# Nanobody substitutions against a halobacterial helix-turn-helix protein

The starting design is a nanobody (VHH) that sits against an Hth domain-containing protein from Halobacteria, making most of its contacts through CDR2, with others from CDR1, CDR3 and the framework. All structures and effects on binding described here are computed, and none has been tested experimentally.

Target sequence, possibly one domain of the protein: MGNPERDNETGKFTVKYPREDFLEAIRKNGGMAGTSDIAESIGVIRETAYKKLKRMEEDGEVNSQRVGNSLVWTIEGHSEE

Starting nanobody: QVQLVESGGGLVQAGGSLRLSCAASGSTGPIAITGWYRQAPGKQRELVAVINFIGKAYYADSVEGRSTISSDNAKNTVYLQLSSLKPEDTAVYYCNAGLYASPTSYRMLGYWGQGTQVTVSS

Backbone model:
């Protein structure tokens, strides 16, 4: 479970590191990125990134493939229109 | 339709080097990732190396330290430099390119080349 962070201006809690941040990290890395690169891009440890990405994979949002010592992630296609 | 043409394969002595090229022609959407795969007789096709649009590369253990993948986006060409070649590197090498289905979609359409033979003699 992520740690909520209070928004000082509105008093609302937001989910820290929502899955949209992980999709953007993959996109910024040219559509494919290793777990460690995604973690570094977001500012979390690798294990945290891995657990979130596995949940997103279970939901059909990303796919993974092992390349050497790296587990690399790609986004399942979908239209944003 | 996109066409991928591999070149640069051939017969080489163990310890030698080859530079493989994968040139893409035709036009659909932006090319996001390009990879090199290989298939030896009687084996499944395996990933060798991949490079994404921003130039980040990932390598299979079997070629780590002996290969370099690079891209020339202006020429729609990706290169795989292989060095310190071993007989077990003998395979048909295929390039694969993924391109986005639309500018706002992350769904990728994959294309394969016909392959280029690399044969490494002892």
């Amino acid at each position: 479970m992520g740690n909520p962070e209070r928004d000082n201006e509105t008093g609302k809690f937001t989910v820290k590191y929502p899955r949209e941040d992980f999709l953007e990290a993959i996109r910024k890395n040219g559509g494919m990125a290793g777990t460690s690169d995604i973690a570094e891009s977001i500012g979390v440890i690798r294990e945290t990134a891995y657990k979130k990405l596995k949940r997103m994979e279970e939901d059909g949002e990303v796919n993974s493939q092992r390349v050497g010592n790296s587990l690399v992630w790609t986004i399942e296609g979908h239209s944003e229109e | 339709q996109v066409q991928l043409v591999e070149s640069g394969g051939g017969l080489v002595q163990a310890g030698g080097s080859l530079r493989l090229s994968c040139a893409a022609s035709g036009s659909t959407g932006p090319i996001a990732i390009t990879g090199w795969y290989r298939q030896a007789p009687g084996k499944q096709r395996e990933l060798v190396a991949v490079i994404n649009f921003i130039g980040k590369a990932y390598y299979a253990d079997s070629v780590e330290g002996r290969s370099t993948i690079s891209s020339d986006n202006a020429k729609n060409t990706v290169y795989l430099q292989l060095s310190s070649l071993k007989p077990e590197d003998t395979a048909v090498y295929y390039c694969n390119a993924g391109l986005y289905a639309s500018p706002t979609s992350y769904r990728m359409l994959g294309y394969w080349g016909q392959g280029t033979q690399v044969t490494v003699s002892s």

Numbering is sequential along each chain and follows no antibody scheme. The binder's I33, V50, N52, F53 and I54 gather around the target's N29–M32 stretch, where a helix runs into a loop. Binder Y58 lies between that loop and the target's V67–V72 segment, while K56 forms a salt bridge with target D37. Framework residues L47 and D61 meet target Q65, V67 and G68. In CDR3, Y106 rests on target R27 and I75, and R107 on target G77.

Every substitution is in the nanobody, and each design is built on and compared with the baseline, the best design so far.

## Design 1: I54Y and Y58T

Both substitutions are in CDR2. I54 touches target N29, while Y58 lies against target M32, G34, V67, S70 and V72 and hydrogen bonds to D37 and the G34 backbone.

Predicted binding is weaker, so the starting design remains the baseline. No reliable pose emerges. Losing the tyrosine ring is a plausible cause, but the two substitutions cannot be separated.

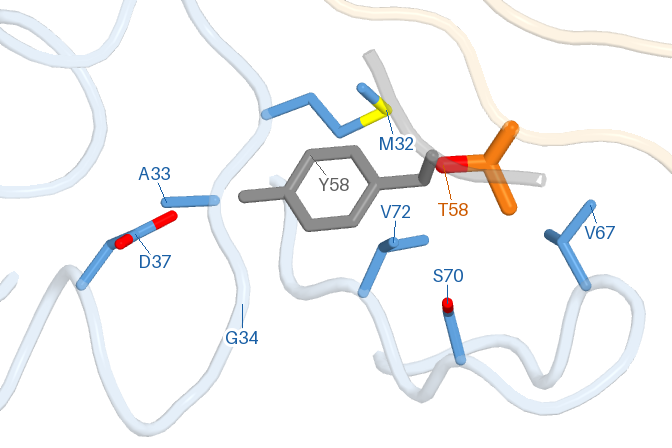
Y58T beside target M32, D37, V67 and V72, with the old side chain gray, the new one orange and target residues blue. Dashes in these pictures mark polar contacts in a single prediction; the text counts only contacts that most of the models share.

## Design 2: Y100W

Y100, in CDR3, only grazes target G30 and G31. With tryptophan here, predicted affinity is higher, and this becomes the baseline.

W100 settles against target R27, G31 and I75, although binder Y58 loses its hydrogen bond to target D37. A ring without tyrosine's hydroxyl may better suit the nonpolar surface of the isoleucine and the arginine's stalk.

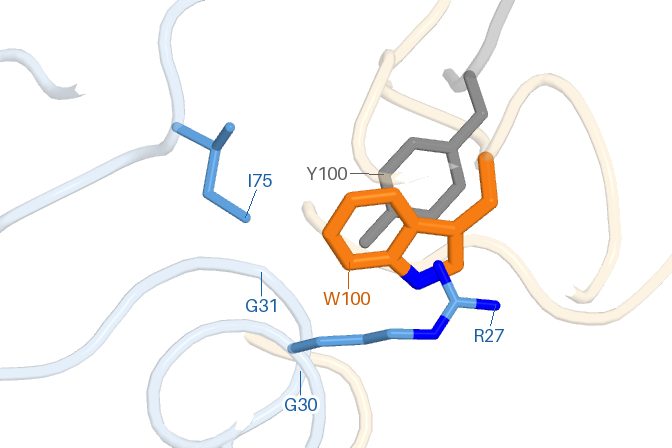
Y100W with target R27, G30, G31 and I75.

## Design 3: Y58I

Isoleucine replaces Y58, which covers target M32, V67, S70 and V72 and bonds to the G34 backbone. The substitution is predicted to be severely damaging and is dropped.

The nanobody cannot be placed with confidence. Isoleucine's side chain is branched at the beta carbon and cannot hydrogen bond, which suggests that hydrophobicity alone does not satisfy this site.

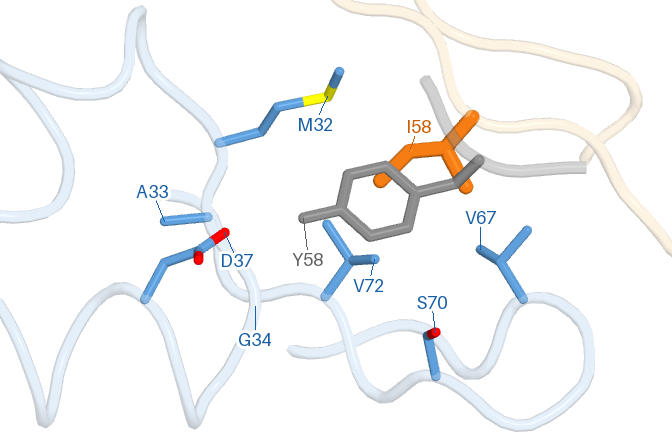
Y58I with target M32, G34, V67, S70 and V72.

## Design 4: Y58H

Histidine now replaces the same tyrosine, between target M32 and the V67–V72 segment. Predicted binding is about the same, and Y58 stays.

H58 keeps the packing and hydrogen bonds to target S70 instead of G34, while binder V50 gains contact with target V67. A smaller flat, polar side chain can apparently do the same job.

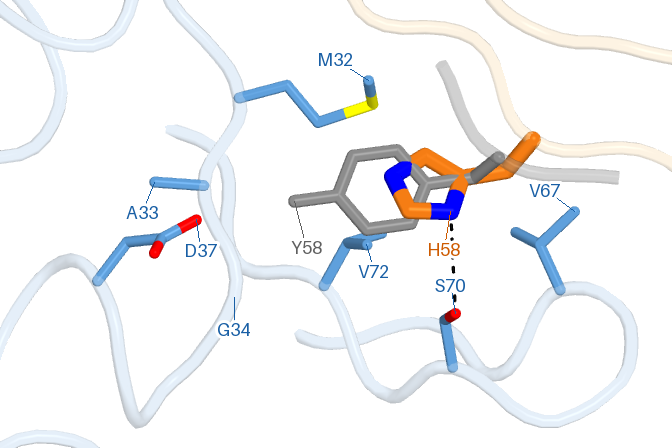
Y58H among target M32, G34, V67 and S70.

## Design 5: I33L, F53Y, Y58W and Y106F

In the baseline, I33 touches target G31 and M32, F53 touches target G30, and Y58 spans target M32 and V67–V72. Y106 lies on target L23, E24, R27 and I75, hydrogen bonding to E24.

Together the substitutions are predicted to be harmless but bring no gain, so none is kept. L33 holds the same contacts, and Y53 eases away from target G30. W58 covers target M32, A33, V67 and V72 without the backbone bond, and F106 reaches target E20 but loses the E24 bond. Binder N52 stops packing against target M32. Gains and losses may cancel.

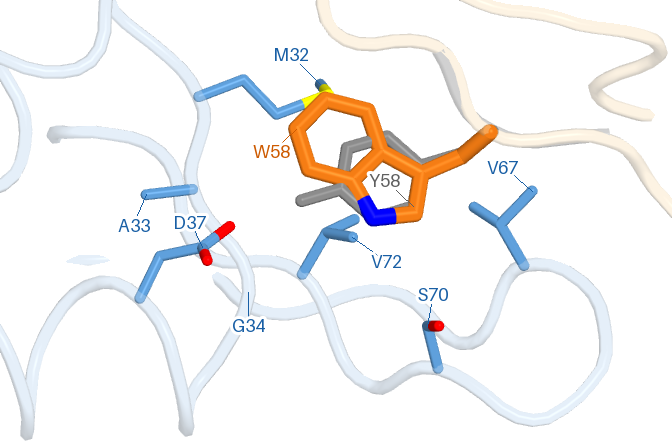
Y58W with target M32, A33, V67 and V72.

## Design 6: Y58R and S105E

Arginine replaces the Y58 ring on target M32 and V67–V72, and glutamate replaces S105 in CDR3, whose backbone bonds to target R27. The pair is predicted to impair binding and is discarded.

R58 touches target V67 and V72 and bonds to S70, but gives up M32 and G34. E105 keeps the backbone bond. Placing a charge against valines could be costly, though either substitution may be responsible.

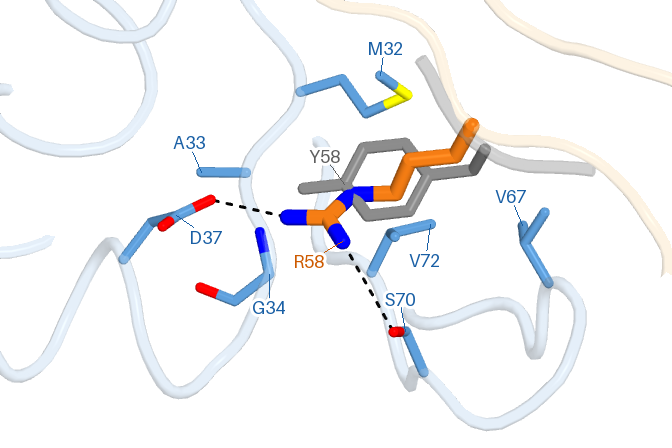
Y58R beside target M32, V67, S70 and V72.

## Design 7: A101H

A101, in CDR3, has no persistent contact with the target. Histidine leaves predicted affinity essentially unchanged and is not adopted. It finds no steady partner either, which probably explains the indifference.

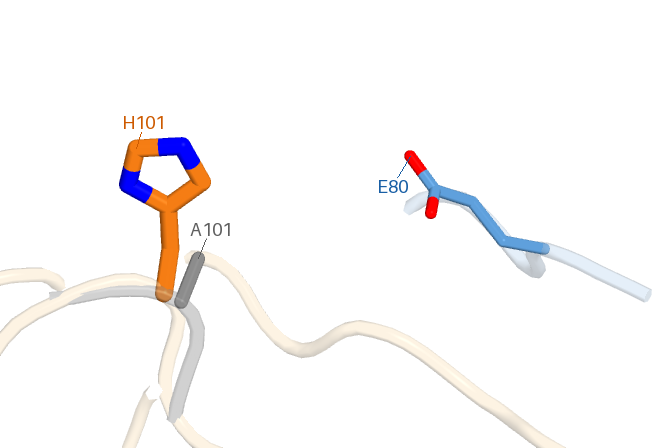
A101H shown with target E80.

## Design 8: W100F

Phenylalanine replaces W100, which rests on target R27, G31 and I75. It is predicted to be tolerated, without advantage, so tryptophan stays.

F100 touches the same residues. The patch seems to favor a hydrophobic aromatic face without needing the full size of an indole.

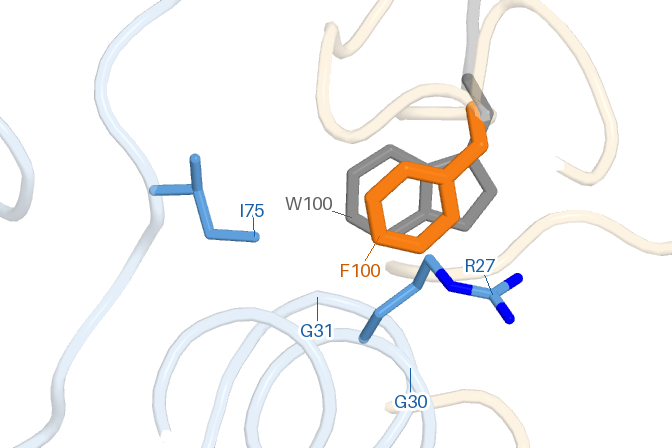
W100F against target R27, G31 and I75.

## Design 9: F53S

Serine replaces F53, whose ring leans on target G30 from CDR2. The substitution is predicted to improve binding and joins the baseline.

S53 still touches target G30 and now hydrogen bonds to its backbone through both main chain and side chain. Glycine leaves its backbone accessible, so a small polar residue probably makes better use of it than a bulky ring does.

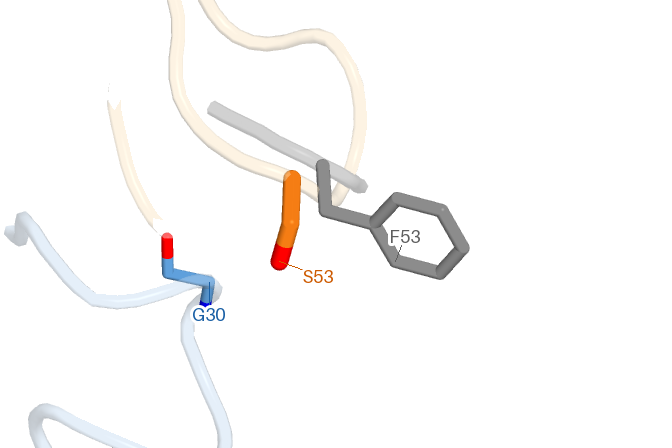
F53S next to target G30.

## Design 10: I54Y, P103E, S105K and M108Y

I54 touches target N29 and G30. The CDR3 residues hydrogen bond through their backbones, P103 and S105 to target R27, and M108 to the main chain of target H78.

Predicted affinity is lower, and the baseline stands. Y54 and K105 retain the earlier contacts, with K105 also leaning on target R27. Y108 adds packing against target G31, T74, I75 and G77 and bonds to the G31 and I75 backbones. However, E103 loses target R27, and S53 no longer packs against target G30. These losses, or the removal of proline's rigidity, may outweigh the added contacts, but no single substitution can be blamed.

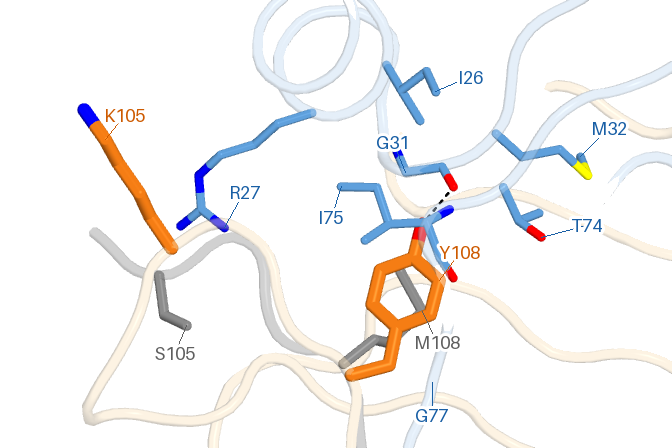
M108Y and S105K with target R27, G31, T74, I75 and G77.

## Design 11: M108L

Leucine replaces M108, which pairs backbone to backbone with target H78. Predicted binding hardly moves, and methionine remains.

L108 only brushes target I75, G77 and H78. The backbone bond is no longer seen, suggesting that it contributes little in this setting.

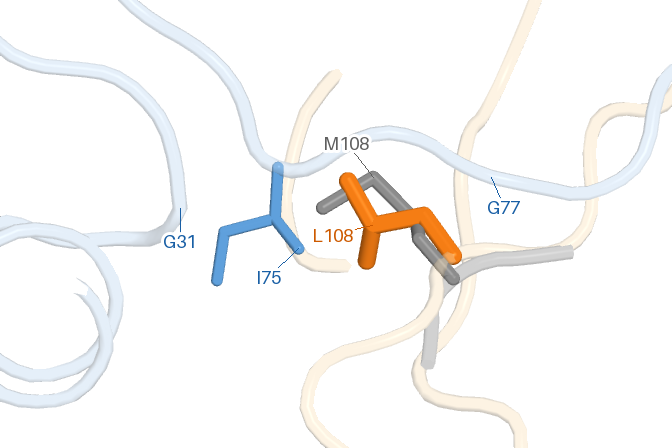
M108L near target G31, I75 and G77.

## Design 12: I54K

Lysine replaces I54, which sits against target N29 and G30. The predicted effect is neutral, so the baseline is unchanged.

K54 keeps the contact with target N29, while binder K56 loses its salt bridge to target D37. That bridge appears to be dispensable.

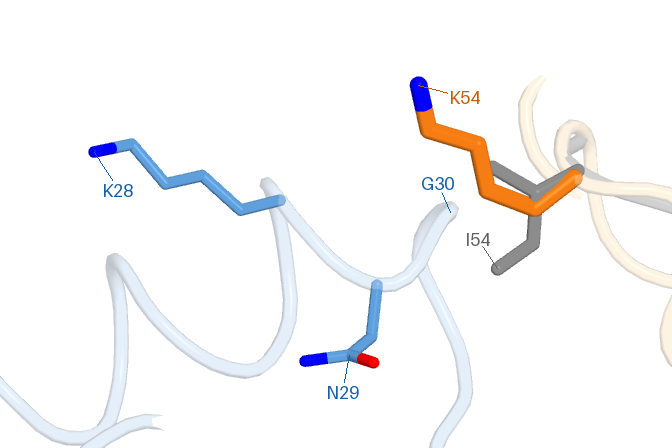
I54K with target K28, N29 and G30.

## Design 13: Y58N and G98Y

In this baseline Y58 covers target M32, V67, S70 and V72 without a hydrogen bond, and G98 in CDR3 has no steady contact. Predicted binding is stronger with the two substitutions, and both are carried forward.

N58 touches target V67 and bonds to S70, as histidine does, and Y98 reaches target G77. Binder I33 also gains target T74, and binder V50 gains target V67. The benefit could come from the compact polar amide, the added ring or both.

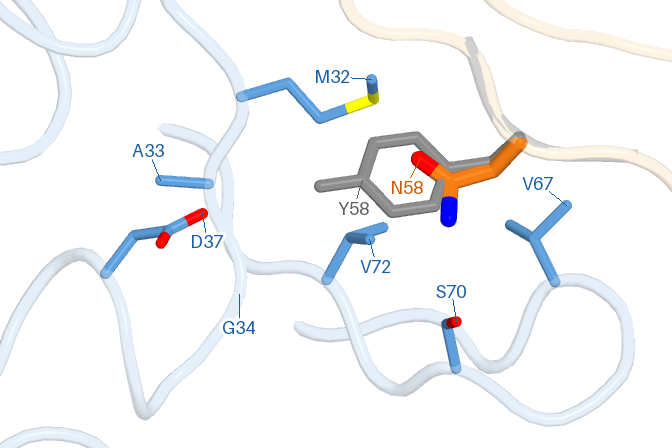
Y58N with target M32, V67, S70 and V72.

## Design 14: I54K

On the new baseline, I54 still contacts target N29 and G30. Lysine again makes no appreciable difference to predicted affinity and is left out.

K54 merely skims target K28, N29 and G30, so close packing here seems to matter little.

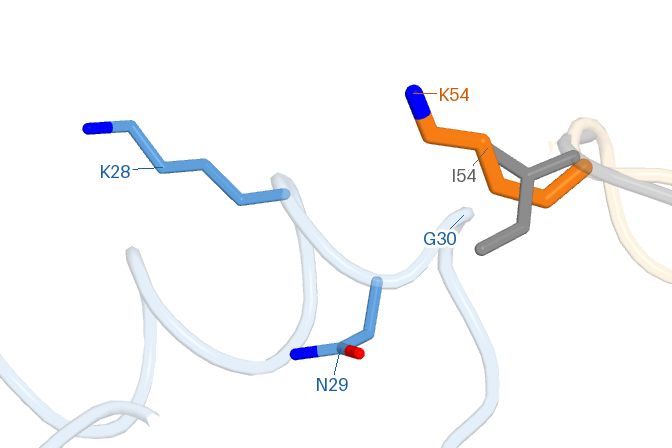
I54K beside target K28, N29 and G30.

## Design 15: Y106A

Alanine replaces Y106, which lies across L23, E24 and R27 of the target helix and I75 of a target strand, hydrogen bonding to E24. Predicted affinity is far lower, and tyrosine is retained.

A106 scarcely reaches target R27 and I75. Since phenylalanine is tolerated in design 5, albeit among other substitutions, the ring's packing probably matters more than the hydroxyl's bond.

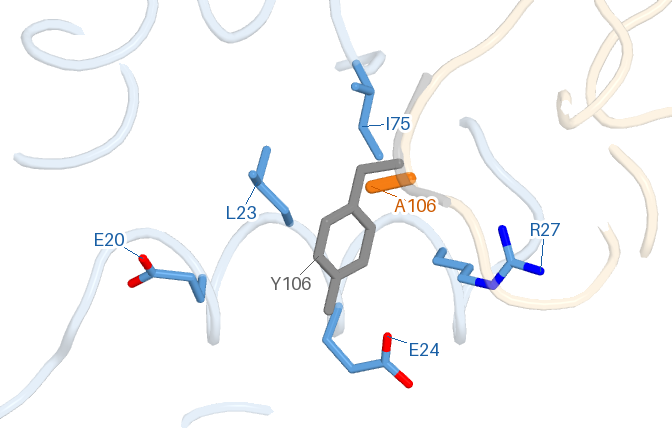
Y106A with target L23, E24, R27 and I75.

## Design 16: L109I

L109, in CDR3, makes only glancing contact with target H78. Its isomer is predicted to be neither helpful nor harmful and is not kept.

I109 touches target E80, but a charged residue so near the chain's end probably offers little to a hydrophobic side chain.

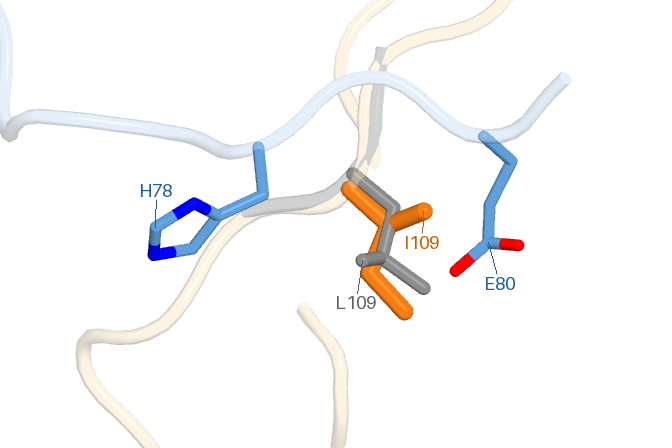
L109I near target H78 and E80.

## Design 17: I33T, I54K, T104N and M108L

I33 contacts target G31, M32 and T74, I54 contacts target N29 and G30, and T104 grazes target R27. M108 now rests on target I75 as well as pairing with the H78 backbone.

The combination is predicted to be advantageous and becomes the baseline. L108 preserves methionine's contacts, but T33 and K54 touch the target only lightly, N104 has no steady partner, and binder W100 loses target G31. The contacts do not explain the gain. I54K and M108L are each neutral alone on earlier baselines, which is not enough to credit either of the others.

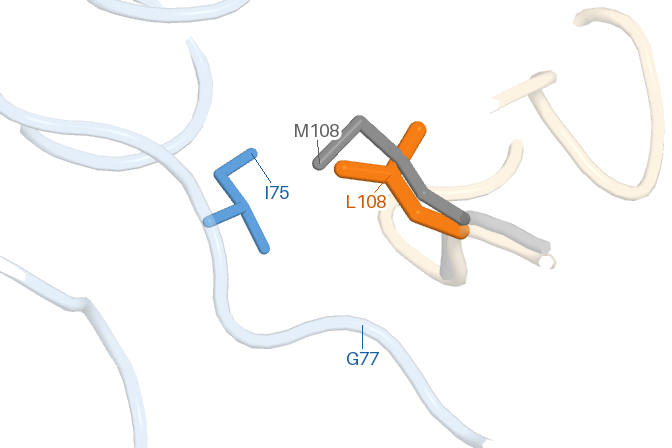
M108L with target I75 and G77.

## Design 18: R107M

R107, in CDR3, has no lasting contact with the target in this baseline. With methionine, predicted binding is much the same, and arginine stays. M107 just brushes target H78, consistent with a peripheral position.

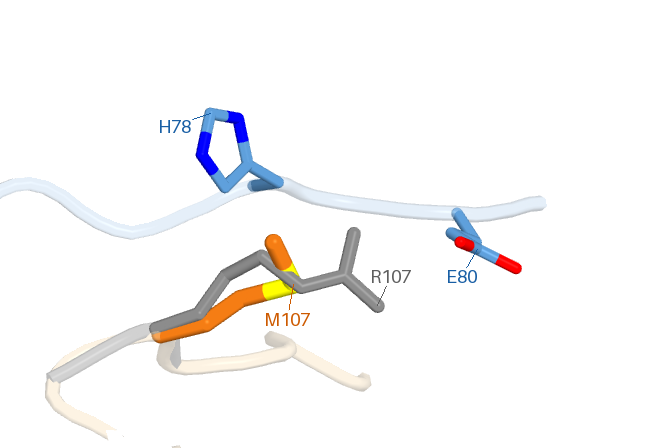
R107M shown with target H78 and E80.

## The final design

Design 17 is the best overall, carrying I33T, F53S, I54K, Y58N, G98Y, Y100W, T104N and M108L. Its interface is modelled with confidence, and its predicted binding is far stronger than the starting design's.

Final nanobody: QVQLVESGGGLVQAGGSLRLSCAASGSTGPIATTGWYRQAPGKQRELVAVINSKGKANYADSVEGRSTISSDNAKNTVYLQLSSLKPEDTAVYYCNAYLWASPNSYRLLGYWGQGTQVTVSS

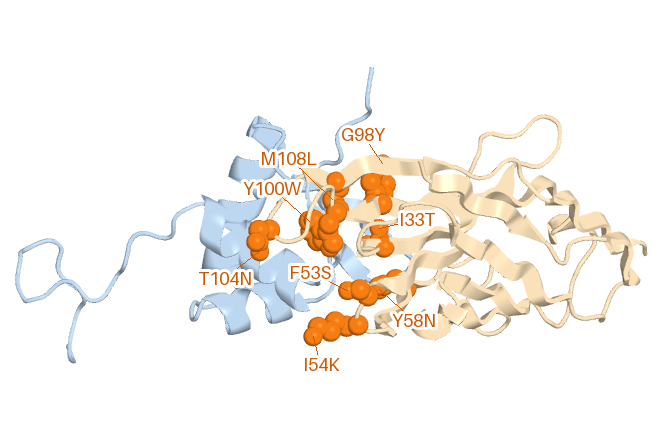
The whole final complex, with the target pale blue, the binder pale orange and side chains that differ from the start as orange spheres.

## What this target wants from a binder

The predictions favor aromatic side chains in CDR3 over the patch around target R27 and I75. At binder position 106, tyrosine bridges helix and strand, phenylalanine appears acceptable, and alanine is very costly. At position 100, tryptophan is favored over tyrosine, and phenylalanine does about as well as tryptophan.

Along the target's N29–M32 stretch, they favor small polar residues that hydrogen bond to the backbone, as binder N52 and S53 do. Nearby, binder L47 and V50 supply hydrophobic contact with target V67, and the backbones of binder Y59 and L108 pair with target G68 and H78, respectively.

Binder position 58 appears to suit a neutral, planar side chain capable of hydrogen bonding. Tyrosine and histidine serve, tryptophan is tolerated in combination, and asparagine is favored together with Y98, which rests on target G77. The predictions argue strongly against isoleucine at 58, and less certainly against threonine and arginine, which appear only alongside other substitutions. Single substitutions at binder 54, 101, 107, 108 and 109 change little, and adding contacts there is no assurance of higher predicted affinity.